# Fitting a minibinder to an RNase H type-1 domain

A glycine sits just past a short loop on this target, an RNase H type-1 domain-containing protein. Having no side chain, it leaves its backbone open to a partner. The site also takes in neighboring strands and part of a helix, and the partner here is a helical minibinder of 69 residues.

Target sequence: MKVYTDGSGNGKVCYVTADGRVRIKEYENVTNNEAEYLAVLLAVKELKGNLDVYSDSQLVVQQLNRKWSIRKDRLRKYAEMIWKHCEHRRVRFYWIPREKNPAGKVLG

Starting binder: MLERLLRDPAFLRNAREYLDNSRIFEIMMDTFLSAIIDESDDPEERRAAAEMARNAERYRREIVRILRQ

Computed backbone of the complex, before any changes:
Amino acid sequence: MKVYTDGSGNGKVCYVTADGRVRIKEYENVTNNEAEYLAVLLAVKELKGNLDVYSDSQLVVQQLNRKWSIRKDRLRKYAEMIWKHCEHRRVRFYWIPREKNPAGKVLG
Amino acid sequence: MLERLLRDPAFLRNAREYLDNSRIFEIMMDTFLSAIIDESDDPEERRAAAEMARNAERYRREIVRILRQ
Repeated sequence: MKVYTDGSGNGKVCYVTADGRVRIKEYENVTNNEAEYLAVLLAVKELKGNLDVYSDSQLVVQQLNRKWSIRKDRLRKYAEMIWKHCEHRRVRFYWIPREKNPAGKVLG
Repeated sequence: MLERLLRDPAFLRNAREYLDNSRIFEIMMDTFLSAIIDESDDPEERRAAAEMARNAERYRREIVRILRQ
């Protein structure tokens, strides 16, 4: 199933599924990159089965695909939690332009 | 296409959640229609979904009116 994610430095995160589910949650004291990670974590934690996860954060997508190193401890912890929730199923991470991200439109 | 949406349990559940938020409703509906446009094997279905997406405000108003009866 396709799911779109977005996170904002104001602490709001969102995912939108291809079947139209819209989920919004707020976190305190998070950076923009942390919010982007938390949006993905929320999606893989709440949604089951095989997922195609879309984000407009190149950092998050490349780090989750193990193409870029993760230097910040908080981001690495989030990535490890995401990978753990993806065990025993196929979860793939893709980048999309912000203009094509419905989750960003929700938060916008 | 309208009849299809009104019989789809996932669409109905998601639509009822945002009856009072036209902006999120239209984003939700556009996301649903885009998945049909991208993934359906039926050209007529893809065309109907695309037509509905081009007229999203009109169809949202119609759907909301039906669901509020």

All structures and outcomes here are computed predictions, not laboratory measurements. Each step makes one or more replacements in the best design so far, called the reference, and is judged against it.

At the start, the binder's helix 2 lies along target residues Asp19 to Val22. Its helix 3 runs from the target's Pro102, Lys105 and Val106, past Gly20, to Lys2.

## The turn around the target's Gly20

What happens on changing the binder's methionine 28 to leucine, given that Met28 rests against the target's Gly20? Predicted affinity is far lower, and the reference stays. The variant has no reliable modelled pose, so its contacts cannot be read. Perhaps the slender methionine lies against the glycine in a way that branched leucine cannot.

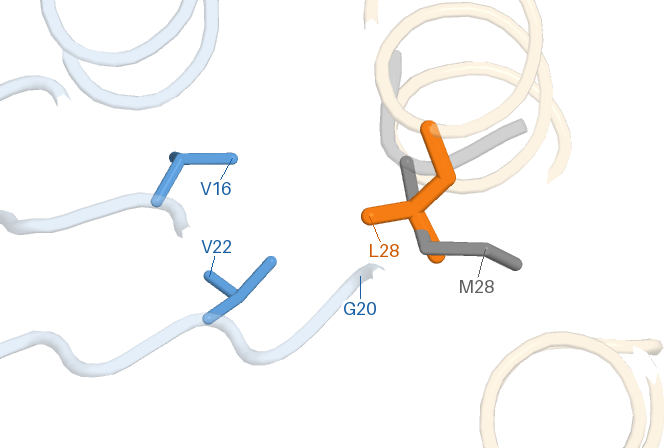
Methionine 28 to leucine near the target's Val16, Gly20 and Val22, with the old side chain gray, the new one orange and target residues blue. These views use one predicted model apiece and draw its polar contacts as dashes; the text counts only contacts that most of the models share.

One helical turn along, the binder's Phe32 packs against the target's Asp19. How does phenylalanine 32 to methionine fare? It is predicted to bind much more tightly and becomes the reference. Met32 only grazes the target's Ala18, Asp19 and Gly20. Elsewhere, the binder's Ile24 gains contact with the target's Val106, while its Ala10 leaves Asp19. Removing a rigid ring may let the whole helix settle better.

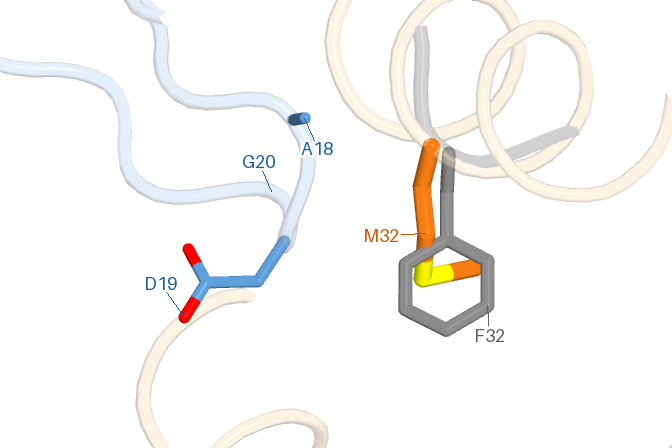
Phenylalanine 32 to methionine beside the target's Ala18, Asp19 and Gly20.

## The strand edge and the target's helix

The binder's Asn14 now hydrogen-bonds to the backbone of the target's Asp19 and Gly20, and packs on Gly20 and Arg21. The binder's Tyr18 lies against the target's Val22 and hydrogen-bonds to its backbone. What follows from asparagine 14 to leucine together with tyrosine 18 to methionine? The pair is expected to reduce affinity sharply and is dropped. No dependable pose emerges. Neither new side chain can make those hydrogen bonds, a plausible cause, though their separate effects are unknown.

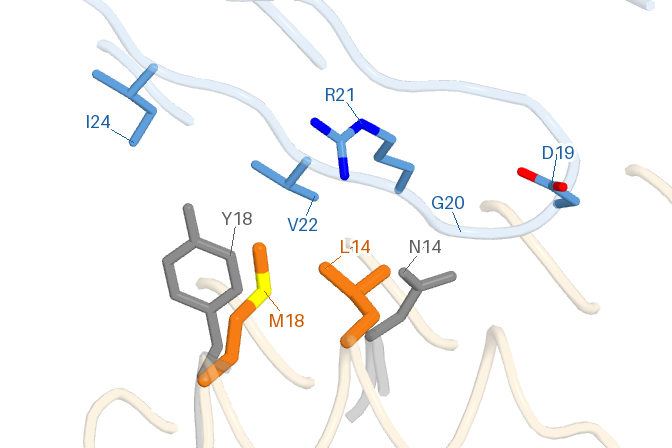
Asparagine 14 to leucine and tyrosine 18 to methionine, laid onto the earlier pose by the target's Asp19 to Val22 and Ile24.

How about asparagine 14 to glutamine with arginine 23 to tryptophan? Besides Asn14's hold on the turn, this involves the binder's Arg23, which hydrogen-bonds to the backbone of the target's Lys105 and Val106. The variant ranks far lower. Gln14 still touches Arg21, but its hydrogen bond moves to the backbone of Val22. Trp23 packs on Lys105 and bonds to its backbone, but loses Val106. The longer amide may overshoot the turn, and tryptophan offers fewer donors than arginine; either could be responsible.

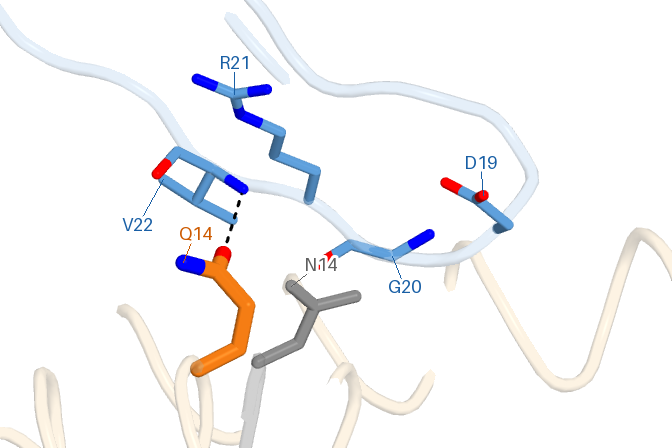
Asparagine 14 to glutamine beside the target's Asp19, Gly20, Arg21 and Val22.

The binder's Ile27 nestles against the target's Pro102, Lys105 and Val106. What comes of isoleucine 27 to glutamate, combined with asparagine 14 to valine at the turn? This design is predicted to bind far more weakly, and its placement is uncertain. Although lysine is nearby, glutamate would bring charge to a largely nonpolar patch, while valine gives up Asn14's hydrogen bonds. Both are possible costs.

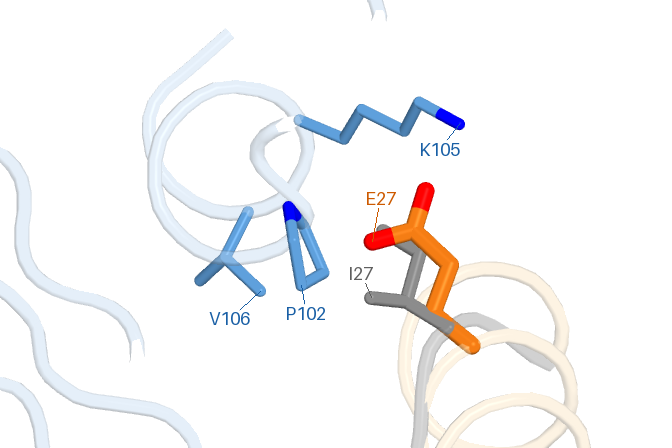
Isoleucine 27 to glutamate, laid onto the earlier pose by the target's Pro102, Lys105 and Val106.

The binder's Asp30 makes no lasting contact with the target. Does aspartate 30 to glutamate matter? It is predicted to improve binding and joins Met32 in the reference. Glu30 forms a salt bridge with the target's Lys105. The extra methylene probably brings the same negative charge within reach of the lysine.

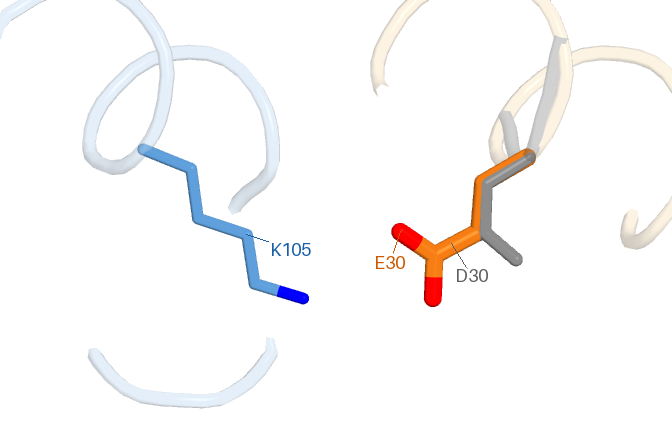
Aspartate 30 to glutamate beside the target's Lys105.

What if asparagine 14 to threonine accompanies isoleucine 27 to glutamate, again changing the binder's contacts with both the turn and the Pro102 patch? Predicted affinity is much lower, with no trustworthy pose, and neither replacement is kept. Threonine is polar, but its short, branched side chain may not reach where the amide does. Since Glu27 comes with it, this step cannot judge threonine alone.

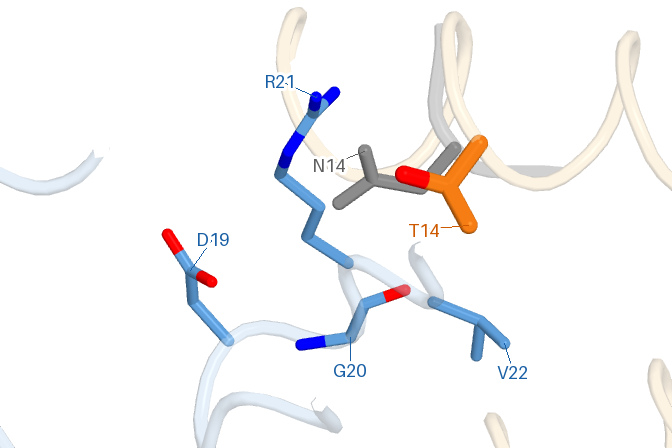
Asparagine 14 to threonine, laid onto the earlier pose by the target's Asp19, Gly20, Arg21 and Val22.

## Along the binder's helix 3

The binder's Met29 has no steady target contact, while its Met32 now packs on the target's Asp19. What do methionine 29 to leucine and methionine 32 to isoleucine do together? They are expected to enhance affinity, and both enter the reference. Ile32 packs on Asp19 and Gly20, and Leu29 stays clear of the target. The binder's Asn14 loses its hydrogen bond to Gly20, and its Ala35 loses contact with the target's Ala18. Compact isoleucine may suit the turn, but Leu29 could also contribute by steadying the binder, so the credit belongs to the pair.

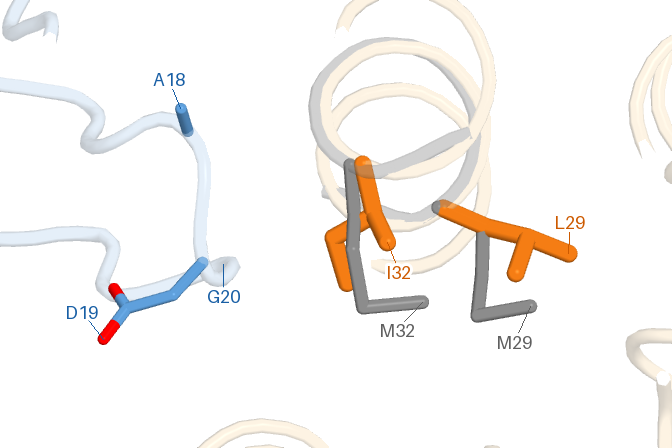
Methionine 32 to isoleucine and methionine 29 to leucine, with the target's Ala18, Asp19 and Gly20.

The binder's Ile24 touches the target's Val22 and Val106. What is the effect of isoleucine 24 to phenylalanine? It is predicted to impair binding severely, leaving no credible pose. The space between the valines may fit isoleucine too closely to admit a ring.

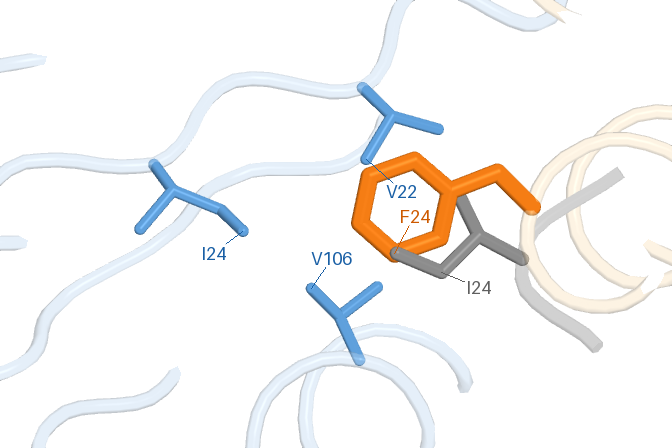
Isoleucine 24 to phenylalanine near the target's Val22, Ile24 and Val106.

How does the binder respond to isoleucine 27 to threonine with isoleucine 32 to lysine? Ile27 covers the target's Pro102, Lys105 and Val106, and Ile32 meets Asp19 and Gly20. The variant ranks much lower and cannot be placed with confidence. Both replacements make a packing residue more polar, which may outweigh any attraction between the new lysine and Asp19. Their shares of the loss are unresolved.

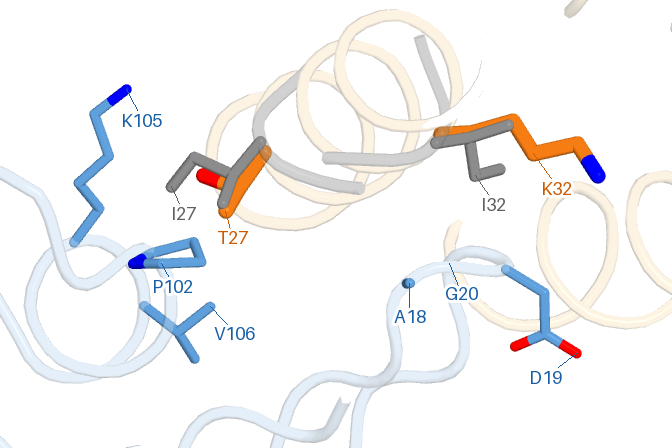
Isoleucine 27 to threonine and isoleucine 32 to lysine, with the target's Ala18 to Gly20, Pro102, Lys105 and Val106.

The binder's Thr31 now sits on the target's Tyr4 and Val16, and its Ile24 still spans Val22 and Val106. What results from isoleucine 24 to leucine plus threonine 31 to methionine? Predicted affinity falls steeply, and the reference stands. Without a settled pose, the reason is conjecture. Both original residues branch right next to the backbone, and that compact shape may matter at either position.

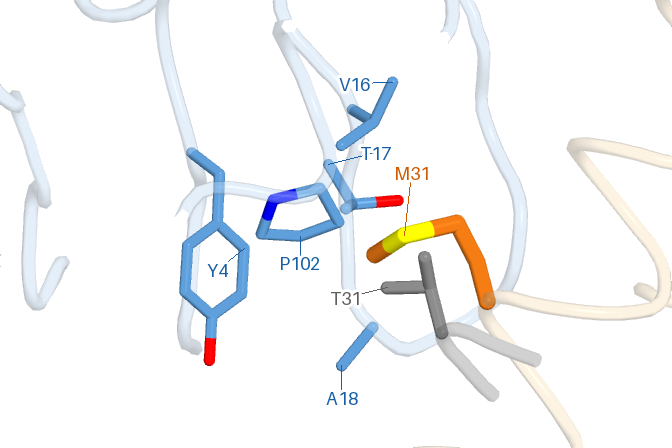
Threonine 31 to methionine near the target's Tyr4, Val16, Thr17, Ala18 and Pro102.

## The turn and the strands beside it

What does asparagine 14 to alanine do by itself? In this reference, the binder's Asn14 hydrogen-bonds to the backbone of the target's Asp19 and packs on Gly20 and Arg21. The replacement is expected to reduce affinity greatly. Ala14 merely brushes Gly20, and the binder's Met28 loses a contact it had with the target's Val22. This isolates position 14, where asparagine appears to supply both a hydrogen bond and a close fit.

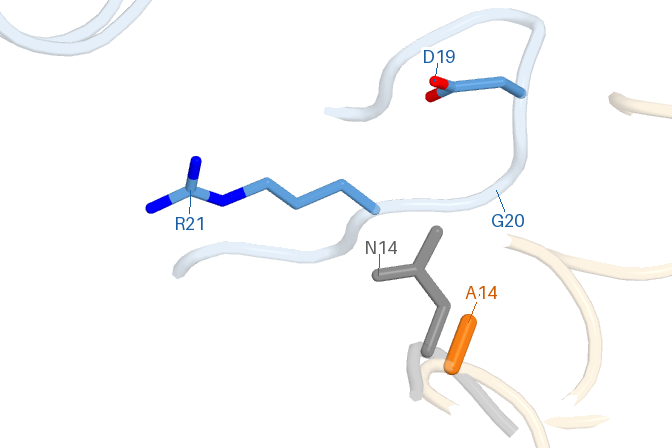
Asparagine 14 to alanine beside the target's Asp19, Gly20 and Arg21.

The binder's Glu17 skims the target's Val22, and its Glu39 forms a salt bridge with the target's Lys2. Where do glutamate 17 to isoleucine and glutamate 39 to glutamine lead? The variant is predicted to bind more weakly and is set aside. Ile17 finds no steady contact, and Gln39 hardly reaches Lys2. Losing the charge pair is a likely cause, although Ile17 may play a part.

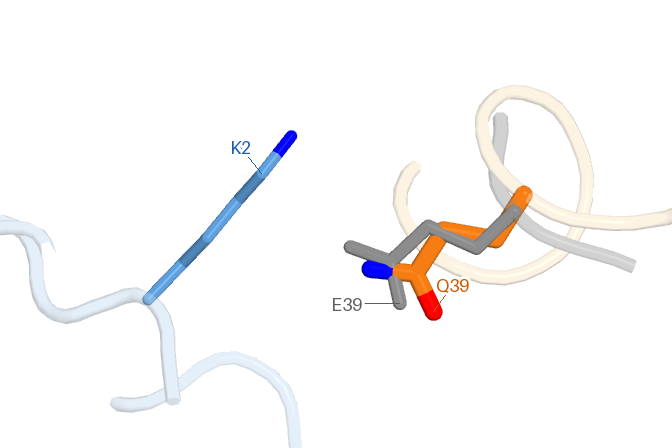
Glutamate 39 to glutamine beside the target's Lys2.

With the binder's Asn14 bonded to the backbone of the target's acidic Asp19, how does asparagine 14 to lysine compare? Its predicted affinity is far lower. Lys14 keeps that hydrogen bond and packs on Asp19 and Gly20, but leaves Arg21. The binder's Thr31 trades the target's Tyr4 for Ala18, and its Met28 loses Val22. The hydrogen bond alone seems insufficient, and asparagine's size and shape probably help seat the rest of the interface.

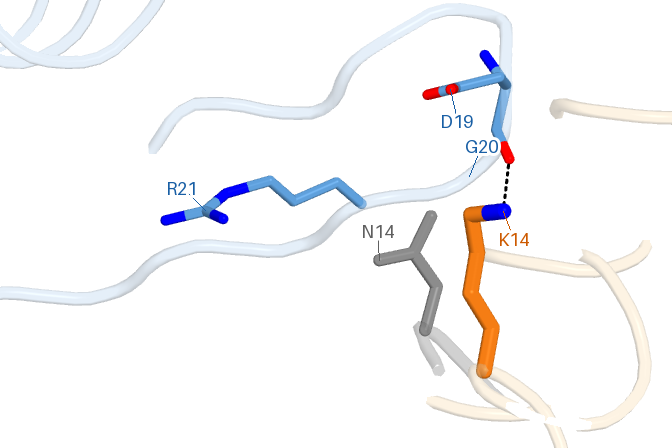
Asparagine 14 to lysine beside the target's Asp19, Gly20 and Arg21.

What about threonine 31 to alanine, where the binder meets the target's Tyr4 and Val16? This is predicted to impair binding heavily. Ala31 touches the target's Pro102 instead, and the binder's Ile24 loses Val106. Threonine may fill just enough space to hold helix 3 in position.

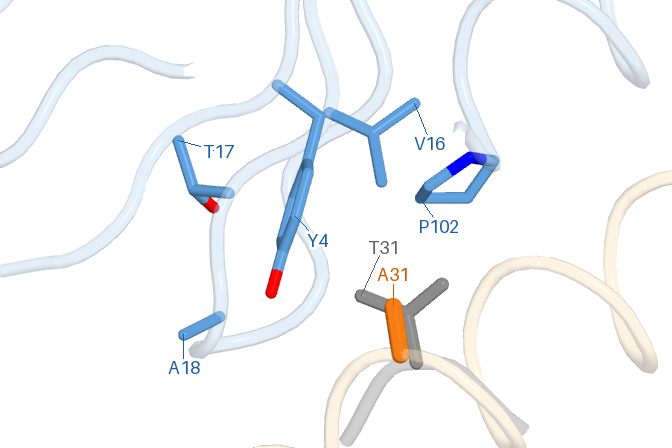
Threonine 31 to alanine near the target's Tyr4, Val16, Thr17, Ala18 and Pro102.

Does glutamate 39 to aspartate alter the binder's salt bridge with the target's Lys2? Predicted affinity is about the same, so the reference keeps glutamate. Asp39 makes the same bridge, presumably because the flexible lysine can meet either acid.

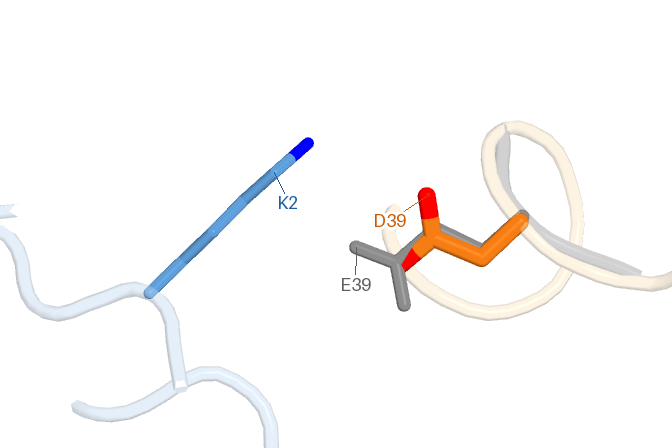
Glutamate 39 to aspartate beside the target's Lys2.

## The whole interface

The best design carries Leu29, Glu30 and Ile32. It ranks far higher than the start, and its interface is predicted with confidence.

Final binder: MLERLLRDPAFLRNAREYLDNSRIFEIMLETILSAIIDESDDPEERRAAAEMARNAERYRREIVRILRQ

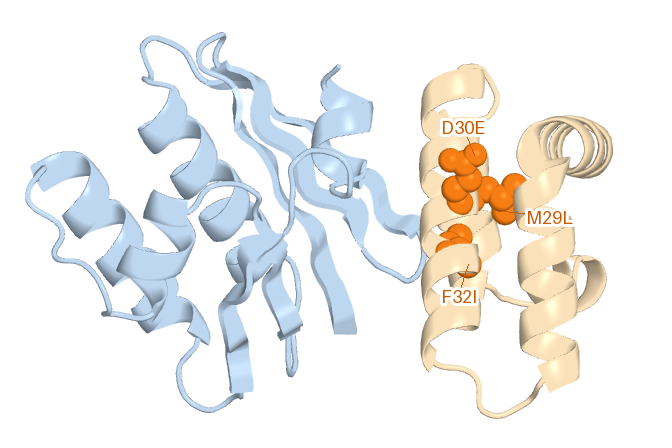
The final complex, with the target pale blue, the binder pale orange and side chains that differ from the start as orange spheres.

On the binder, the predictions favor Asn14 against the target's turn, Ile24 between its valines, flexible Met28 over Gly20 and Val22, and Thr31 on Tyr4 and Val16. Single replacements at each of these positions rank far lower. They also support keeping Tyr18 and Arg23 for backbone hydrogen bonds and nonpolar Ile27 by Pro102, though these were only changed in pairs.

At binder position 32, the predictions prefer a medium-sized nonpolar side chain to phenylalanine. At the edges they favor acids facing the target's lysines: either acid at 39, and glutamate at 30, although its salt bridge is not among the final design's steady contacts. They argue against rings at 24 or 32, shrinking Thr31, making the nonpolar contacts polar, and exchanging Asn14 for any of the side chains tried.